# Side-chain changes in a nanobody against a stress-response A/B barrel protein

The target is a stress-response A/B barrel domain-containing protein from Gammaproteobacteria.

Target sequence: MIRHFVFVKFKDSLSDADVAEMVRLFARMADEIDEVAAFEYGPNNSTEGLTKGLEHCFNLTFATVADRDAYLPHPKHEAFKDVFVPTIADVMVFDYEVAE

Starting nanobody, numbered sequentially along the chain: EVQLVESGGGLVQAGGSLRLFCAASGFDGFRNIIAWLRQAPGKRREWVADIIDESQIFYADSVKDRFTISRDNAKNTVSLQMNSLKPEDTAIYFCARHGGSTFSLNPDDDENFDYWGQGTQVTVSS

Predicted starting complex, target first:
């Protein structure tokens, strides 16, 4: 099982409403791609001051490495990125396998 | 085959309250995102609120602190509690599911929604 984390800093020009719309679009993209087994989103609530400005976390779960690899070039993922990528100032992606 | 049916609309005096219901069927799991939109006479349709899950709820500025969206998964319903109603809230209210072939940053854009209810009329008299 693969956990795929996307930590995001949105551009300062985005309003809270714009960010909410991005969350909805990300969730919809995940729902429309069969290889995605789960979606989760949360804004940072850590108080330690160690986010490096990446205040938004999106998490996708894939049952297999093959599912994650099929997701990356998926047409829905590419279409979503065309809207998403212009809105971000910074991003970190981190994937790991869960032992099962 | 997602189906959405709104109910609970009606006539209410300004300052009053109404509760709208969206009955959903054909949902394929936990990731269905339901929104409320409204269209006033002579106006463009506007997004009102949506719910992704219990912790991810969003409101338009015009209704924030007056409207509350909630979901009851046991009854397969999404509700909109509307308090402190104003004549400006007069509109046909629709529930809709996020989906479709394209993505738009504009929450009012019909392209962001693939299934719509028939709408329920809300009329707020002064």
């Amino acid at each position: 099982m693969i956990r795929h984390f996307v930590f995001v800093k949105f551009k300062d020009s985005l309003s809270d409403a714009d960010v909410a719309e991005m969350v909805r679009l990300f969730a919809r993209m995940a729902d429309e791609i069969d290889e995605v087994a789960a979606f989760e989103y949360g804004p940072n609530n850590s108080t330690e001051g160690l986010t490096k400005g990446l205040e938004h976390c999106f998490n996708l779960t894939f049952a297999t490495v093959a599912d994650r690899d099929a997701y990356l070039p998926h047409p829905k993922h590419e279409a979503f990125k065309d809207v998403f990528v212009p809105t971000i100032a910074d991003v970190m992606v981190f994937d790991y396998e869960v032992a099962e | 085959e997602v189906q959405l049916v709104e109910s609970g609309g009606g006539l209410v005096q300004a300052g009053g309250s109404l509760r709208l219901f969206c009955a959903a069927s054909g949902f394929d799991g936990f990731r269905n995102i339901i929104a409320w939109l409204r269209q006033a006479p002579g106006k463009r349709r506007e997004w009102v609120a949506d719910i992704i899950d219990e912790s991810q709820i969003f409101y338009a500025d015009s209704v924030k602190d007056r409207f509350t969206i909630s979901r009851d998964n046991a009854k397969n319903t999404v509700s909109l509690q509307m308090n402190s109603l104003k004549p400006e809230d007069t509109a046909i209210y629709f529930c809709a599911r996020h989906g479709g072939s394209t993505f738009s940053l504009n929450p009012d854009d019909d392209e962001n929604f693939d299934y719509w209810g028939q709408g329920t009329q809300v009329t707020v008299s002064s």

All structures and binding effects described here are predicted by computation, and none has been measured.

## 1. Phe58→Asp

According to the prediction, the Phe58→Asp variant binds worse than its parent, the starting design. Phe58, in CDR2, rests against target Ala20, Val23 and Arg24. The variant cannot be placed reliably, but a short carboxylate is probably a poor substitute for a ring on this partly nonpolar surface.

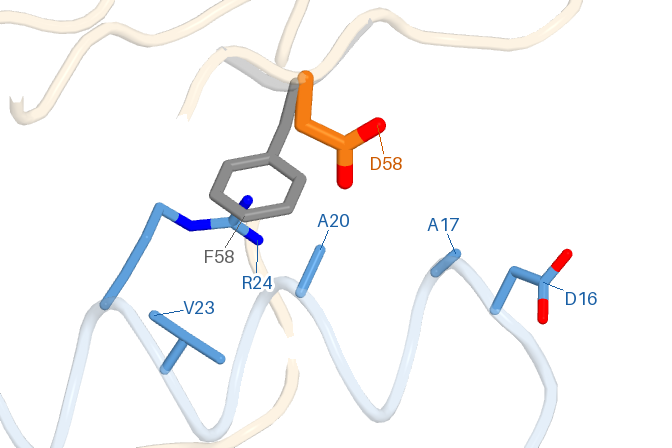
Phe58→Asp overlaid on the parent's pose near target Ala20, Val23 and Arg24, with the old side chain gray, the new orange and target residues blue. In every panel, a dashed line is a polar contact in that particular model; the text goes by what most predictions agree on, which may be fewer bonds.

## 2. Ser104→Leu

Ser104→Leu in CDR3 produces looser predicted binding than the parent shows. Serine only grazes target Glu21 and Leu25. With no dependable structure for the variant, crowding by the larger leucine is only a possible explanation. Serine stays.

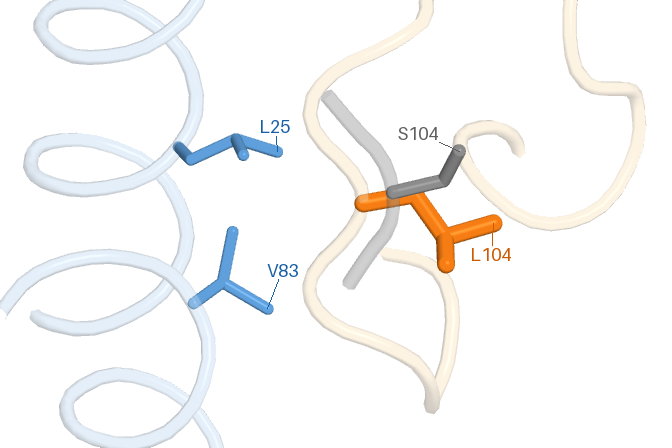
Ser104→Leu overlaid on the parent's pose, beside target Leu25 and Val83.

## 3. Asn32→Arg

Following Asn32→Arg in CDR1, the modelled complex shows improved binding. Asparagine scarcely reaches target Asp31, whereas arginine forms a salt bridge and a backbone hydrogen bond with it. A long, positive side chain appears to suit this acidic site, and the variant becomes the parent.

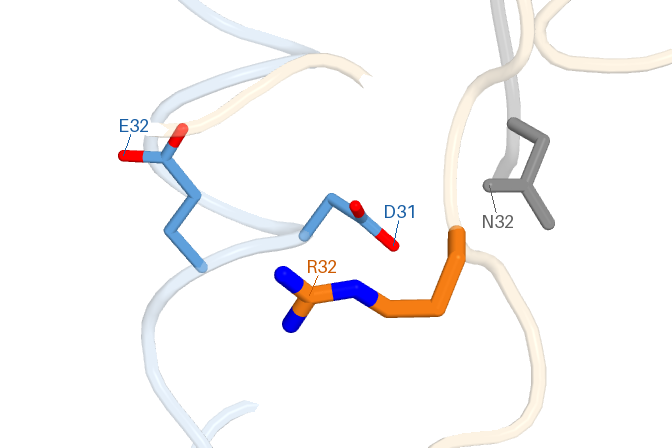
Asn32→Arg with target Asp31 and Glu32.

## 4. Gly99→Phe

Gly99→Phe is expected to make the nanobody a far looser binder. This CDR3 glycine hydrogen-bonds through its backbone to target Arg28. The variant has no reliable pose, but so close an approach plausibly leaves no room for a ring. Glycine is kept.

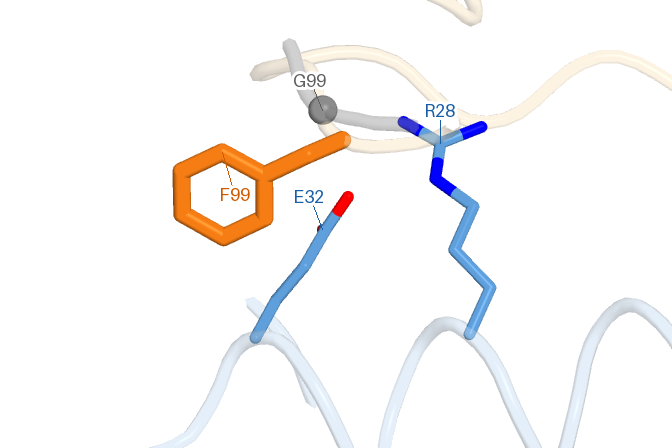
Gly99→Phe overlaid on the parent's pose, beside target Arg28 and Glu32.

## 5. Ile33→Leu

Ile33→Leu in CDR1 leaves the nanobody binding about as well as the parent in the model. Both isomers lie against Ala27 and Arg28 on a target helix, which may explain the tolerance. Binder Phe30 gains contact with target Asp31, while binder Arg31 loses its hydrogen bonds to the target backbone at Ala30 and Val36. The change is not retained.

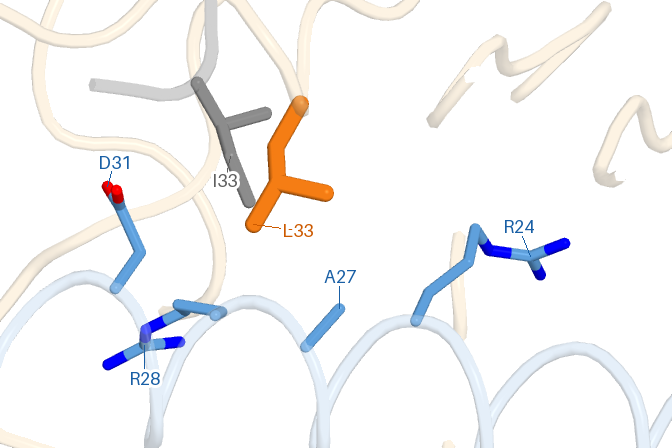
Ile33→Leu with target Arg24, Ala27, Arg28 and Asp31.

## 6. Ile33→Arg

Predicted binding with Ile33→Arg worsens sharply. Isoleucine offers nonpolar contact to target Ala27 and Arg28. The new arginine cannot be positioned with confidence, but it would presumably bring bulk and like charge close to target Arg28. The parent stands.

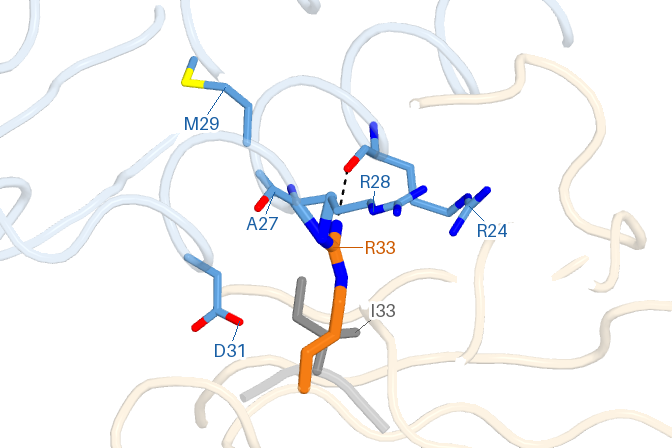
Ile33→Arg with target Arg24, Ala27, Arg28 and Asp31.

## 7. Gly99→Asn

According to the prediction, the Gly99→Asn variant binds far worse than the parent. No trustworthy pose shows what becomes of the backbone hydrogen bond to target Arg28. Since a modest polar residue and a large aromatic both fare badly, the loop probably needs glycine's small size or backbone freedom.

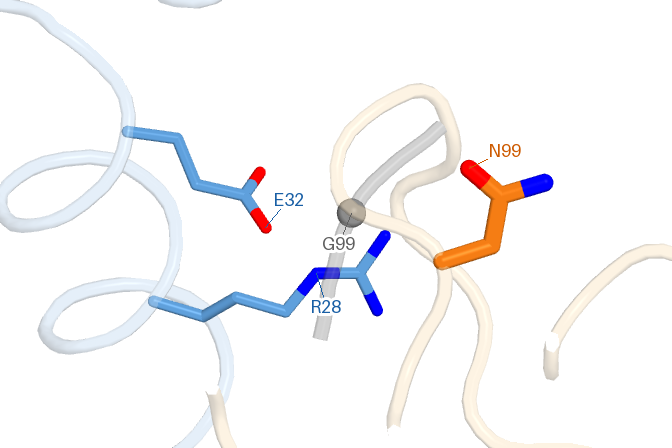
Gly99→Asn with target Arg28 and Glu32.

## 8. His98→Leu

His98→Leu in CDR3 produces computed binding roughly equivalent to the parent's. Either side chain leans on target Arg28, suggesting that this contact does not require an imidazole. Binder Arg32 gains contact with target Glu32, and binder Arg31 loses its hydrogen bond to target Ala30. Histidine remains in the parent.

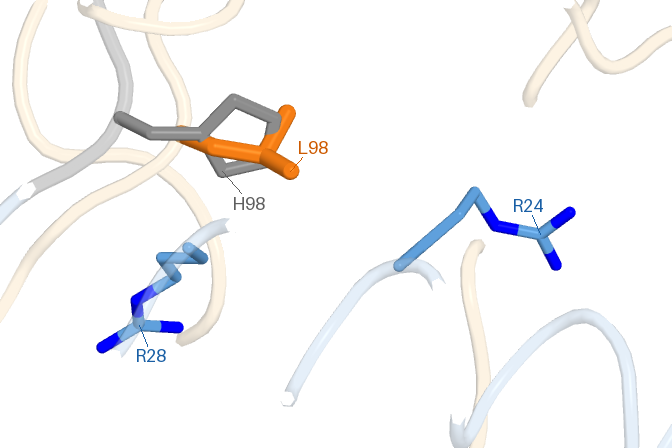
His98→Leu with target Arg24 and Arg28.

## 9. Ile33→Met

Following Ile33→Met, the complex shows improved predicted binding. Methionine keeps the contact with target Arg28, gives up Ala27 and adds a backbone hydrogen bond to target Asp31. Binder Arg32 shifts its salt bridge from target Asp31 to Asp34, while engaging the target's Asp31 backbone and Glu32. Binder Arg31 loses its hydrogen bonds to target Ala30 and Val36.

Uncharged like leucine but unbranched, methionine may let CDR1 settle more favorably. The change is carried forward.

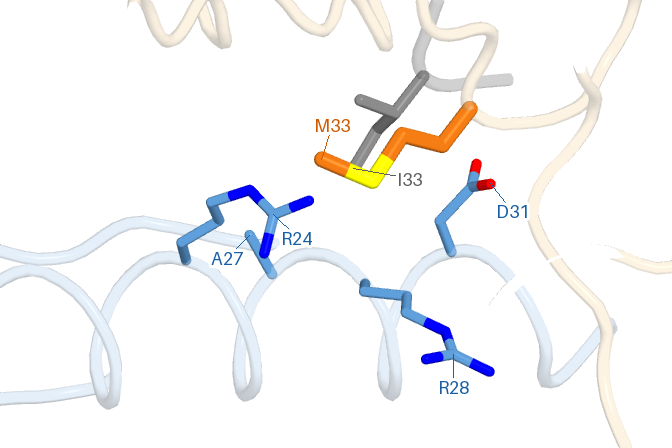
Ile33→Met with target Ala27, Arg28 and Asp31.

## 10. Phe58→Ile

Phe58→Ile is predicted to make the nanobody a much looser binder. In this parent the ring spans target Arg24 and Ala27, whereas isoleucine reaches only Arg24. Binder Ile52 and Asn112 lose contacts with target Asp31 and Arg28, respectively, although binder Phe103 gains target Leu25. Hydrophobicity alone seems insufficient here, and phenylalanine stays.

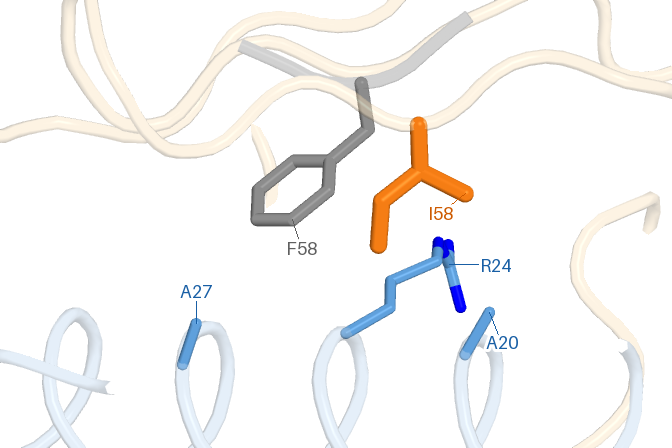
Phe58→Ile with target Ala20, Arg24 and Ala27.

## 11. Asp50→Glu

Asp50→Glu in CDR2 makes the nanobody bind worse in the model. The salt bridge to target Arg24 survives, with added packing there and elsewhere. However, binder Arg32 loses its hydrogen bond to target Asp31, and binder Arg32 and Gly99 both lose contacts with target Glu32. The extra methylene may displace the neighboring loops, and aspartate is kept.

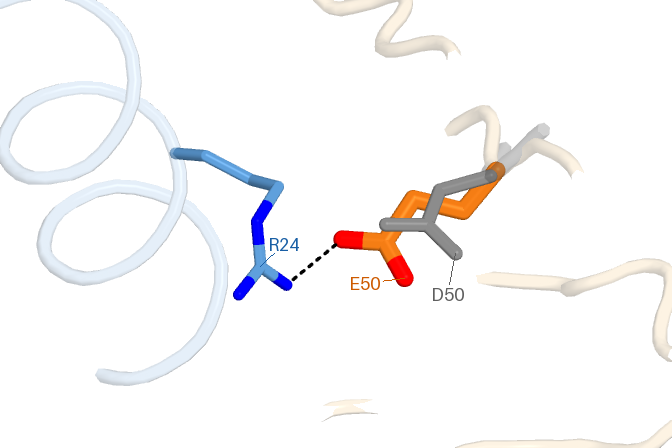
Asp50→Glu with target Arg24.

## 12. Phe58→Gln

Computed binding with Phe58→Gln worsens. Glutamine still touches target Arg24 and adds a hydrogen bond to it, but misses Ala27. Despite some gains elsewhere, binder Trp47 leaves target Arg24, and binder Gly99 and Thr102 lose backbone hydrogen bonds to target Glu32 and Arg28, respectively. Together with rounds 1 and 10, this suggests that the broad aromatic face matters. The parent is unchanged.

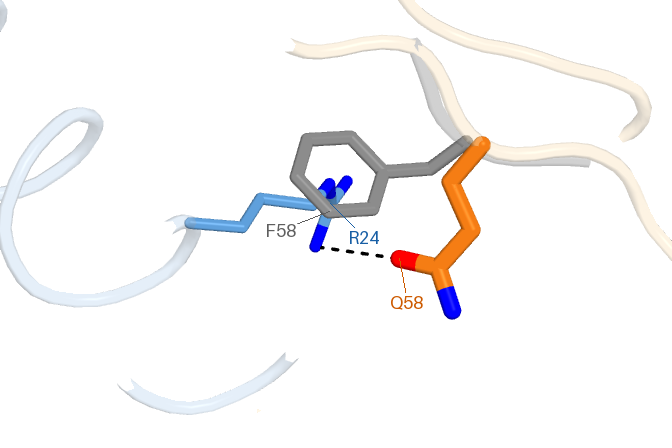
Phe58→Gln beside target Arg24, with the parent overlaid on the variant's pose.

## 13. Ile52→Lys

According to the prediction, the Ile52→Lys variant binds better than the parent. This CDR2 isoleucine touches target Ala27 and Asp31. Lysine gives up Ala27 but adds a salt bridge to Asp31, probably a better match for that carboxylate than hydrocarbon alone.

Binder Arg31 also pairs with target Asp34, and binder Met33 and Gln56 reach target Ala27 and Phe39, while CDR3 loses contacts with target Met22 and Arg28. Lysine is carried forward.

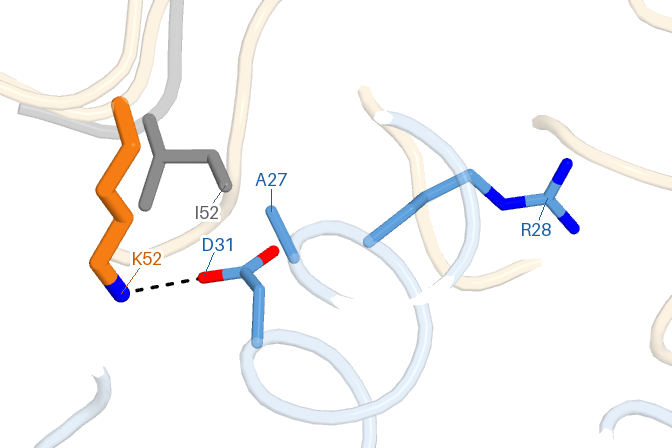
Ile52→Lys with target Ala27, Arg28 and Asp31.

## 14. Asp50→Tyr

Asp50→Tyr produces far looser predicted binding than the parent shows. Tyrosine cannot reproduce aspartate's salt bridge to target Arg24, and its ring may also crowd the site, although no reliable pose confirms this. The change is discarded.

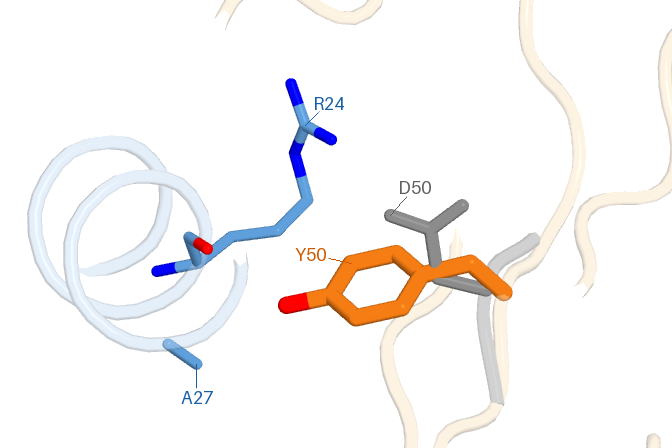
Asp50→Tyr overlaid on the parent's pose, beside target Arg24 and Ala27.

## 15. His98→Glu

Following His98→Glu, the modelled complex shows severely impaired binding. Glutamate stays against target Arg28 but exchanges histidine's hydrogen bond there for a salt bridge to target Arg24. Binder Met33 loses target Ala27, while packing grows elsewhere. These contacts do not explain so large a loss; burying a charge near target Glu32 is one possibility. The parent stands.

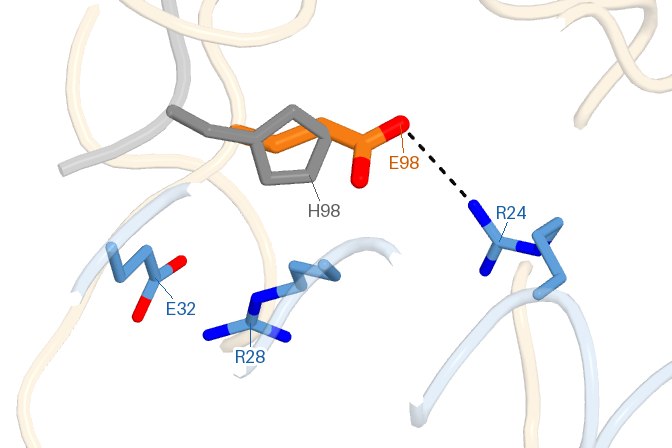
His98→Glu with target Arg24, Arg28 and Glu32.

## 16. His98→Pro

His98→Pro is expected to make the nanobody a far tighter binder. Proline forfeits the hydrogen bond to target Arg28 but nestles against both Arg28 and Glu32. Binder Asp50 gains a salt bridge to target Arg28. Binder Arg32 leaves target Glu32 and pairs again with Asp31, as CDR1 loses its salt bridges to target Asp34.

Since leucine makes little difference and glutamate is harmful, the benefit may come from a compact, uncharged ring that constrains CDR3. The change is retained.

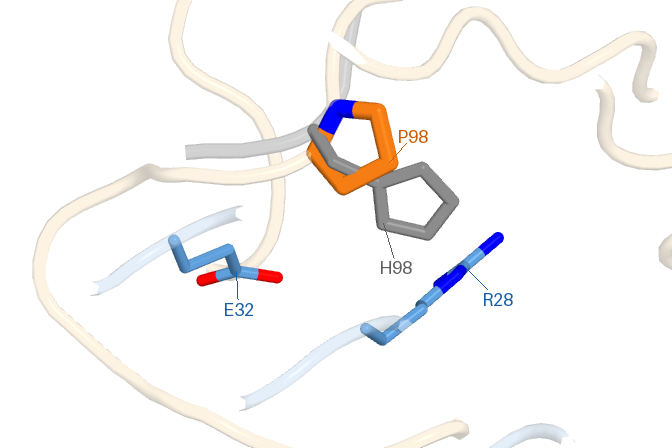
His98→Pro with target Arg28 and Glu32.

## The resulting design and the target's preferences

The best design combines Asn32→Arg, Ile33→Met, Ile52→Lys and His98→Pro. It has a confidently modelled interface and is predicted to bind far better than the start.

Final sequence: EVQLVESGGGLVQAGGSLRLFCAASGFDGFRRMIAWLRQAPGKRREWVADIKDESQIFYADSVKDRFTISRDNAKNTVSLQMNSLKPEDTAIYFCARPGGSTFSLNPDDDENFDYWGQGTQVTVSS

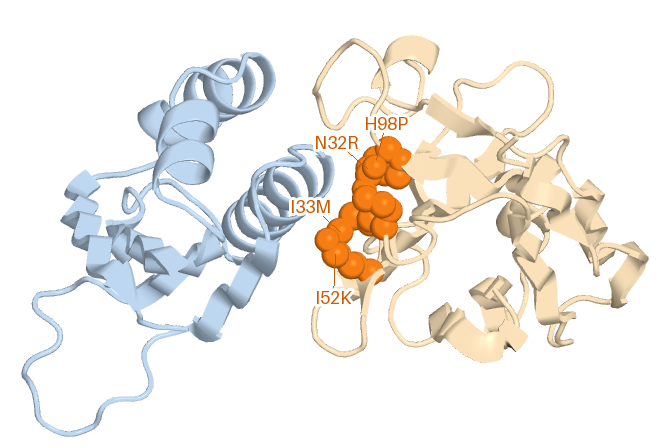
The whole final complex, with the target pale blue, the binder pale orange and side chains that differ from the start as orange spheres.

The predictions favor a binder that complements the charges along the target's helical stretch from Arg24 to Glu32. A short acid at binder position 50 meets target Arg24 and Arg28, while long basic residues at 32 and 52 meet target Asp31. Around these pairs they favor an aromatic ring at 58, flexible methionine at 33, proline at 98 and glycine at 99, whose backbone bonds to target Glu32 and Lys76. Binder Trp47, Phe103 and Leu105 supply further packing, although no round tests them.

The changes to avoid, by the same predictions, are arginine at binder position 33, a longer or aromatic residue at 50, loss of the ring at 58, glutamate at 98, an added side chain at 99 and leucine at 104.